The binder covers a patch of strands and adjoining loops on a HIRAN domain-containing protein from Erysipelotrichaceae. Aromatic and aliphatic side chains line the strands, while the loops carry lysines. The binder is a 65-residue minibinder that meets this surface with its first two helices and the loops that follow them. All structures and outcomes described here are computed, and none is measured.

Target sequence: MNYITIVATHQFFGTDIFKVGQILTGVKEPENSYDSEAIKVVTESDVPCGYIANSVHTVAKGCHSAGRIYDSFENRVKMKVLFIVKNVVIAEIL

Starting binder: MTAAEIAMRQFDAAIANQPTPRERRELIGIILSALAELPDEFPPRQQRDLRRYMRRLRRLRRALQ

Predicted starting complex, target first:
């Protein structure tokens, strides 16, 4: 099972906009100047709301990093929010 | 409900929705790690409730083979 961490939410709307069971989409962002393995998280309306964590400091223990799942899909991948505790948002790749 | 009680209900539902014991064990590990790193934003009573919940999760994980 591919569990991932959604991070950088403060750059968008914070964590209050996520709901347990919500379906989100990860979209590869190879042009990202900070991380060539960046996977942006968007809502069903394509509104950016976070990134999949890709550093040892941001990936929750037991979760996969963006880099680890990068080659498992072409451009877009669905995910489902499993739980939200404070600023921790965990989802599973579908 | 307190924030801790809401969180524990979310965790229970997420665990129950995993289709296999292996996946349930894996998710419990993730939850335990997240709870161990929680900021000091929960009141002391809620932190105590979460610690008791964590002990219960550790027992459950051991029981899942």
């Amino acid at each position: 099972m591919n569990y991932i961490t959604i991070v950088a939410t403060h750059q968008f709307f914070g964590t209050d906009i996520f709901k347990v069971g919500q379906i989100l989409t990860g979209v590869k962002e190879p042009e990202n100047s900070y991380d060539s393995e960046a996977i942006k998280v968007v809502t069903e309306s394509d509104v950016p709301c976070g990134y999949i964590a890709n550093s040892v400091h941001t990936v929750a223990k037991g979760c996969h990093s963006a880099g680890r799942i990068y080659d498992s899909f072409e451009n877009r991948v669905k995910m489902k929010v499993l739980f939200i505790v404070k600023n921790v948002v965990i989802a599973e790749i579908l | 409900m307190t924030a801790a009680e809401i969180a524990m209900r979310q965790f229970d539902a997420a665990i129950a929705n995993q289709p296999t014991p292996r996946e349930r064990r894996e998710l419990i590990g993730i939850i335990l790690s997240a709870l161990a790193e929680l900021p000091d934003e929960f009141p002391p009573r809620q932190q105590r409730d979460l610690r008791r919940y964590m002990r219960r999760l550790r027992r459950l994980r051991r029981a899942l083979q």

Each variant alters the running best, initially the starting binder, and is compared with it.

## Variant 1: Q10L

Binder Q10, in helix 1, rests against target V20 and hydrogen-bonds to the backbone of target I84. With leucine there, predicted affinity falls sharply. No reliable pose emerges, plausibly because leucine cannot supply that hydrogen bond.

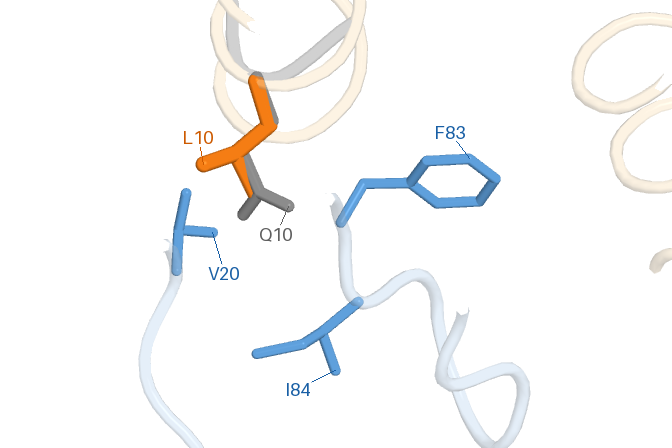
Q10L laid onto the earlier pose near target V20, F83 and I84, with the old side chain gray, the new one orange and target residues blue. The close-ups each come from a single predicted structure, whose polar contacts are dashed; the text follows the consensus of the predictions, so the two can differ.

## Variant 2: F42Y

This change adds a hydroxyl to binder F42, a loop residue touching target V85 and K86. The variant ranks far lower. Its placement on the target is uncertain, but the polar hydroxyl may be costly to bury.

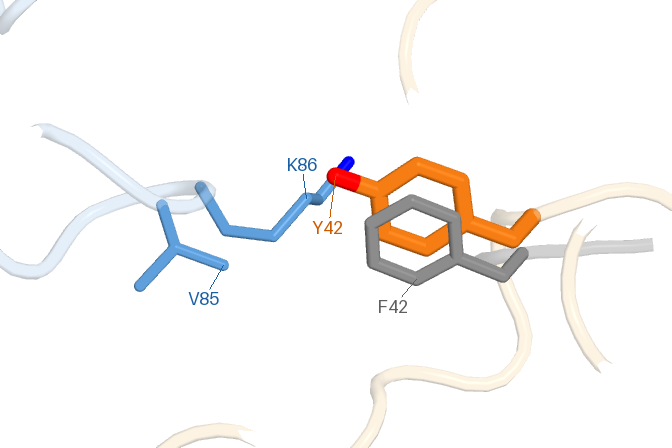
F42Y beside target V85 and K86.

## Variant 3: L27I

In helix 2, binder L27 lies against target Y3 and L82. Swapping it for isoleucine has a strongly negative predicted effect. There is no dependable model of the complex, which suggests that side-chain shape matters here as well as hydrophobicity.

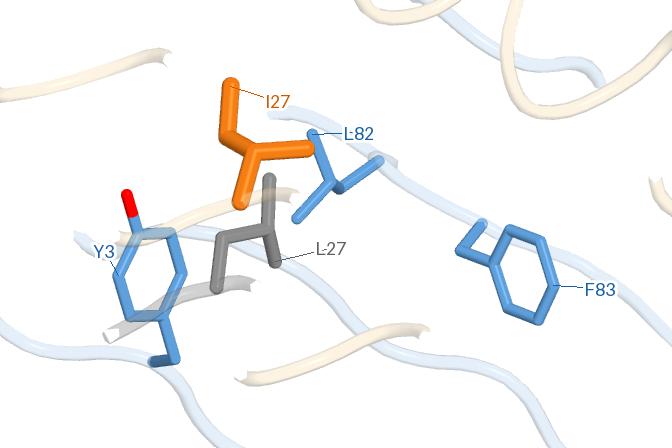
L27I with target Y3, L82 and F83.

## Variant 4: A3E

Binder A3, early in helix 1, has no consistent target contact and becomes glutamate. Predicted affinity rises, and A3E enters the running best. E3 forms a salt bridge with target K86, the likely source of the gain. Elsewhere, binder E23 gains a backbone hydrogen bond to target Y3, while binder I30 loses touch with target I90.

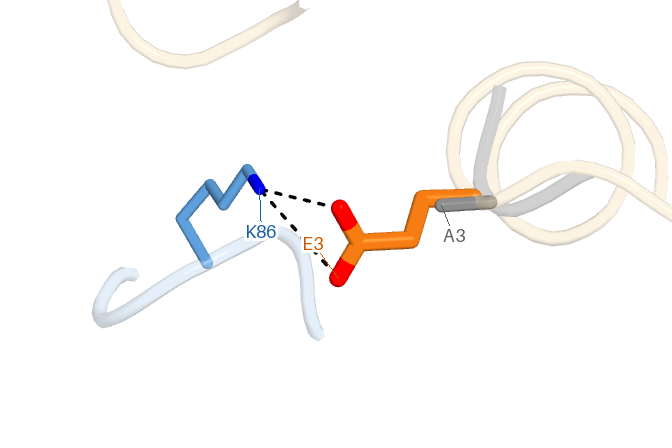
A3E next to target K86.

## Variant 5: E3Y and Q10L

Tyrosine replaces binder E3, the partner of target K86, and leucine replaces binder Q10, which contacts target V20 and I84. The pair is far inferior by the score and yields no trustworthy pose. Neither new side chain can make its predecessor's polar interaction in the same way. Q10L is already damaging alone, so the part played by E3Y is unknown.

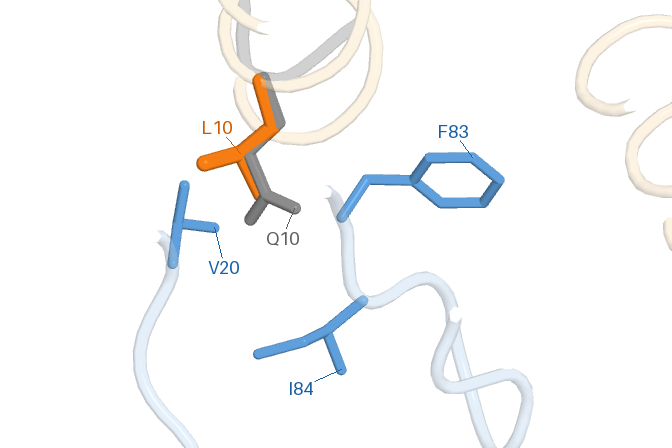
Q10L laid onto the earlier pose, with target V20, F83 and I84.

## Variant 6: F11I

Binder F11 in helix 1 spans target F83 and V85. When it becomes isoleucine, the modelled interface deteriorates greatly. I11 reaches only F83, so the smaller side chain probably covers too little of the strand. Binder E26 now touches target M1, and binder E23 sits near the like charge of target E92, a possible further cost.

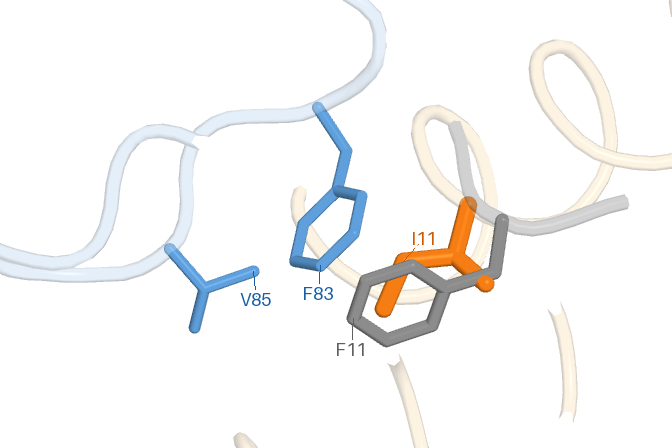
F11I against target F83 and V85.

## Variant 7: F11Y and E23W

Binder F11, over target F83 and V85, gains a hydroxyl. Binder E23, which meets target M1 and Y3 from helix 2, becomes tryptophan. Predicted affinity falls steeply, and the binder cannot be placed with confidence. A buried hydroxyl or the bulky indole could be responsible, but their effects cannot be separated.

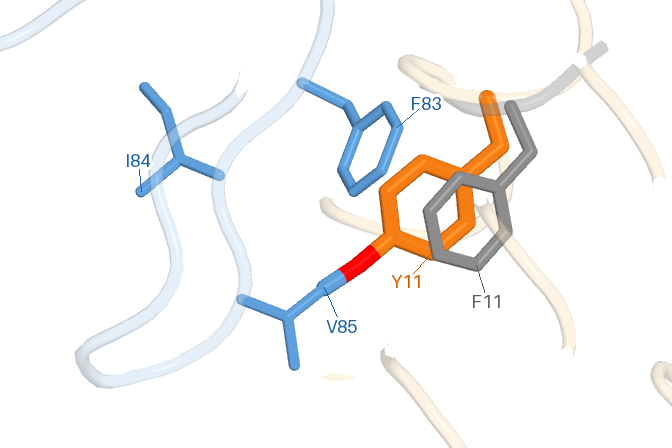
F11Y near target F83, I84 and V85.

## Variant 8: S33N and E41P

Binder S33 in helix 2 touches target K61 and becomes asparagine. Binder E41, a loop residue with a backbone hydrogen bond to target K86, becomes proline. The variant ranks higher, and both changes are carried forward. N33 stays against K61, P41 only grazes K86, and binder I30 gains contact with target F83. Proline may stiffen the loop helpfully, though neither change can be credited alone.

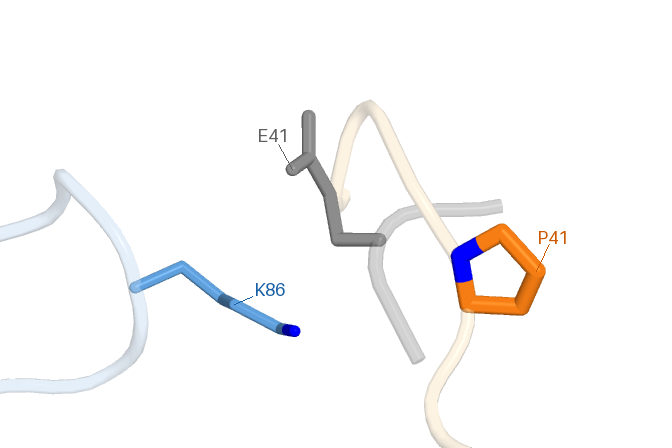
E41P beside target K86.

## Variant 9: D40G

In the running best, binder loop residue D40 forms a salt bridge with target K86. The predicted effect of glycine here is strongly negative. G40 makes no lasting contact. The binder also loses the bridge from E3 to target K86, the hydrogen bond from Q10 to target I84, and the contact of A14 with target L82. Removing a charge and loosening the loop may together unsettle the pose.

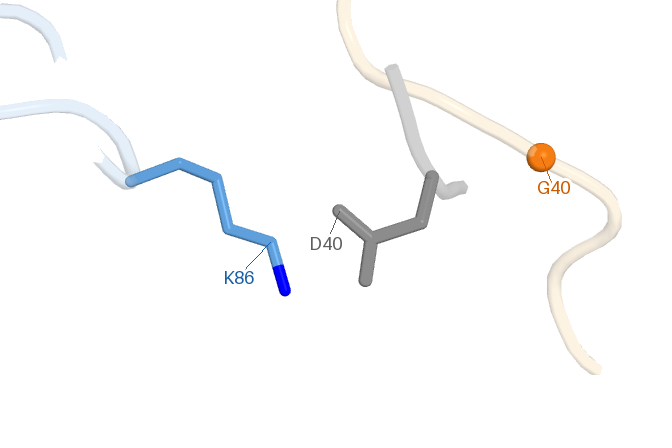
D40G with target K86.

## Variant 10: L27F

Phenylalanine replaces binder L27, the neighbour of target Y3 and L82. This variant ranks much lower. The ring keeps both contacts and adds target F83, but binder Q18, E23 and E26 each lose an interaction with target Y3. The extra bulk seems to disturb the fit around that tyrosine, again pointing to a need for leucine's shape.

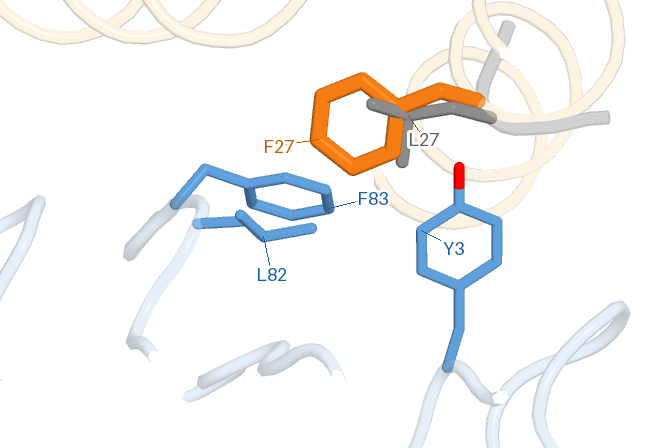
L27F among target Y3, L82 and F83.

## Variant 11: Q10W and P19Y

Binder Q10, which contacts target V20 and I84, becomes tryptophan, while binder P19, a loop residue without a regular target partner, becomes tyrosine. By the score, the result is far inferior. No convincing pose is found. Losing glutamine's hydrogen bond would fit the Q10L result, although P19Y may also contribute.

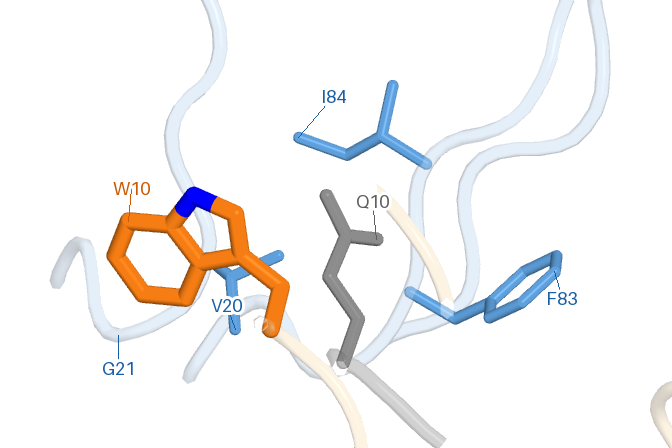
Q10W near target V20, G21, F83 and I84.

## Variant 12: A34L

Binder A34 in helix 2 only brushes target F83 and V88. With leucine in its place the modelled interface improves, giving a new running best. L34 sits against both residues, probably filling hydrophobic space that alanine leaves open. Binder A7 and Q10 gain contacts with target V85 and F83, respectively, while binder A14, I30 and F42 lose theirs with target L82, F83 and V85.

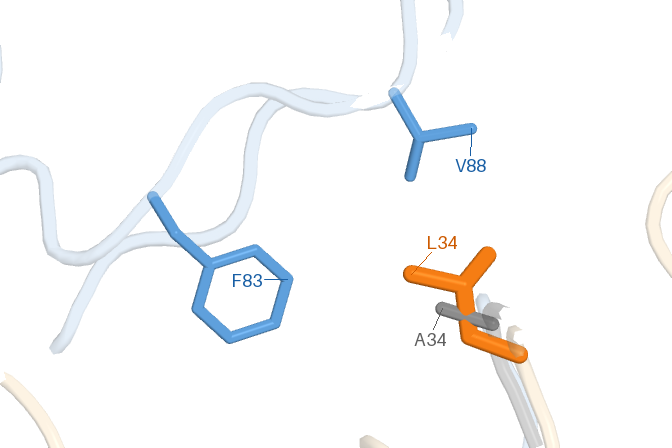
A34L facing target F83 and V88.

## Variant 13: F11I

Isoleucine again replaces binder F11 over target F83 and V85, now with binder N33, P41 and L34 present. Predicted affinity falls. As before, I11 touches F83 alone. Binder L38 picks up target V85, but binder Q10 loses target F83. The broad phenyl ring still appears to suit this spot better.

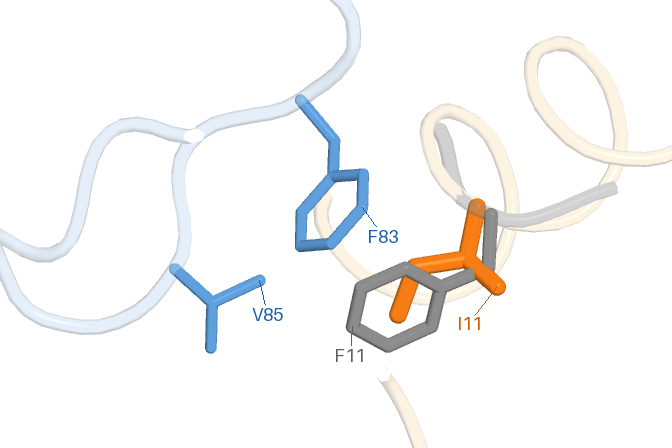
F11I alongside target F83 and V85.

## Variant 14: E26Q

Binder E26 in helix 2 leans on target Y3, and glutamine removes its charge. The ranking is essentially unchanged, so the running best keeps E26. Q26 retains the Y3 contact and adds a hydrogen bond to the backbone of target M1. That bond may merely replace one to water.

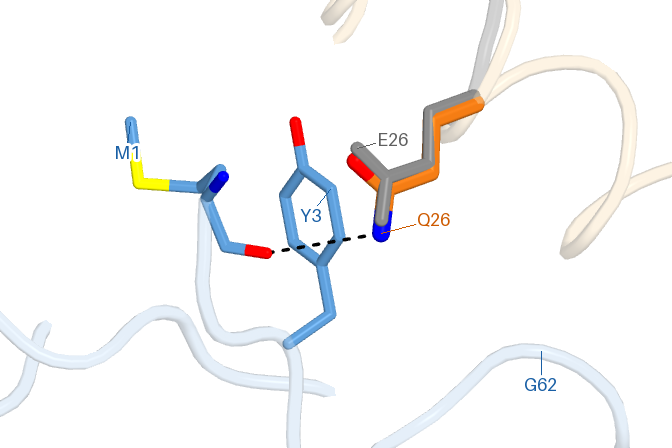
E26Q with target M1, Y3 and G62.

## Variant 15: I31W

Tryptophan replaces binder I31, which touches target F83 from helix 2. The predicted effect is negative. W31 reaches target F83 and V85, and binder L27 and L35 gain contacts on the same strand. However, binder A7 and F11 lose target V85, and binder E26 loses target Y3. The large ring probably competes with helix 1 for space.

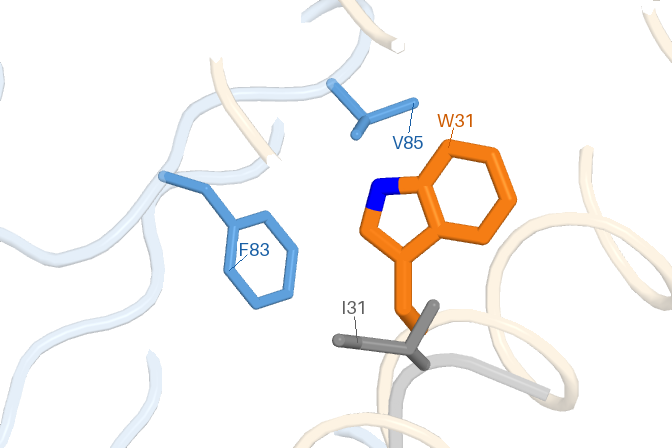
I31W over target F83 and V85.

## Variant 16: R22A

Binder R22 in helix 2 has no persistent target contact and is trimmed to alanine. Predicted affinity stays about level, and the change is not kept. Binder F42 regains target V85, but A22 also lacks a target partner, which probably explains the indifference.

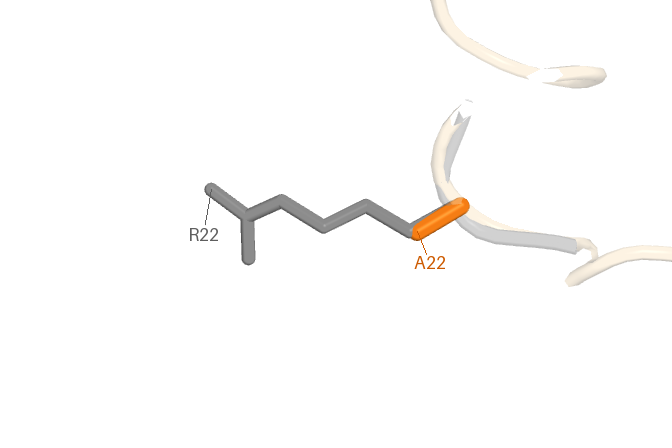
R22A, with no target residue close enough to be drawn.

## The overall best design

Variant 12 is the overall best, carrying A3E, S33N, A34L and E41P. It ranks far higher than the starting binder, and its interface is predicted with confidence.

Final binder: MTEAEIAMRQFDAAIANQPTPRERRELIGIILNLLAELPDPFPPRQQRDLRRYMRRLRRLRRALQ

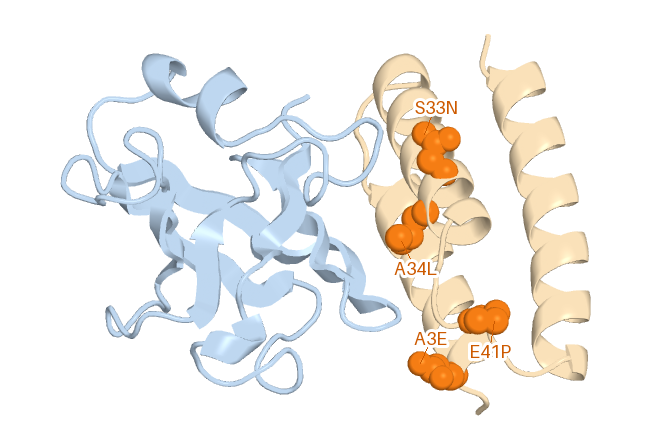
The final complex, with the target pale blue, the binder pale orange and side chains that differ from the start as orange spheres.

## What this target wants from a binder

The predictions favor closely fitted hydrophobic cover for target L82, F83, V85 and V88. On the binder, that means phenylalanine at 11, leucine at 27 and 34, and isoleucine at 31. They also favor glutamine at binder position 10, which hydrogen-bonds to the backbone of target I84, and an undisturbed cluster of binder Q18, E23, E26, L27 and I30 around target Y3.

Near the target's lysines, the favored design is acidic: binder E3 and D40 pair with target K86, and binder E37, never varied, pairs with target K61. Binder N33 and P41 are supported only as a pair, while positions 22 and 26 tolerate the changes tried.

The predictions argue against replacing binder Q10 with a hydrophobic residue, shrinking F11, reshaping L27, enlarging I31, adding a hydroxyl to F42 or turning D40 into glycine. Extra hydrophobic bulk is favored where a small side chain falls short of the target, as at position 34, and disfavored where it displaces its neighbours' contacts.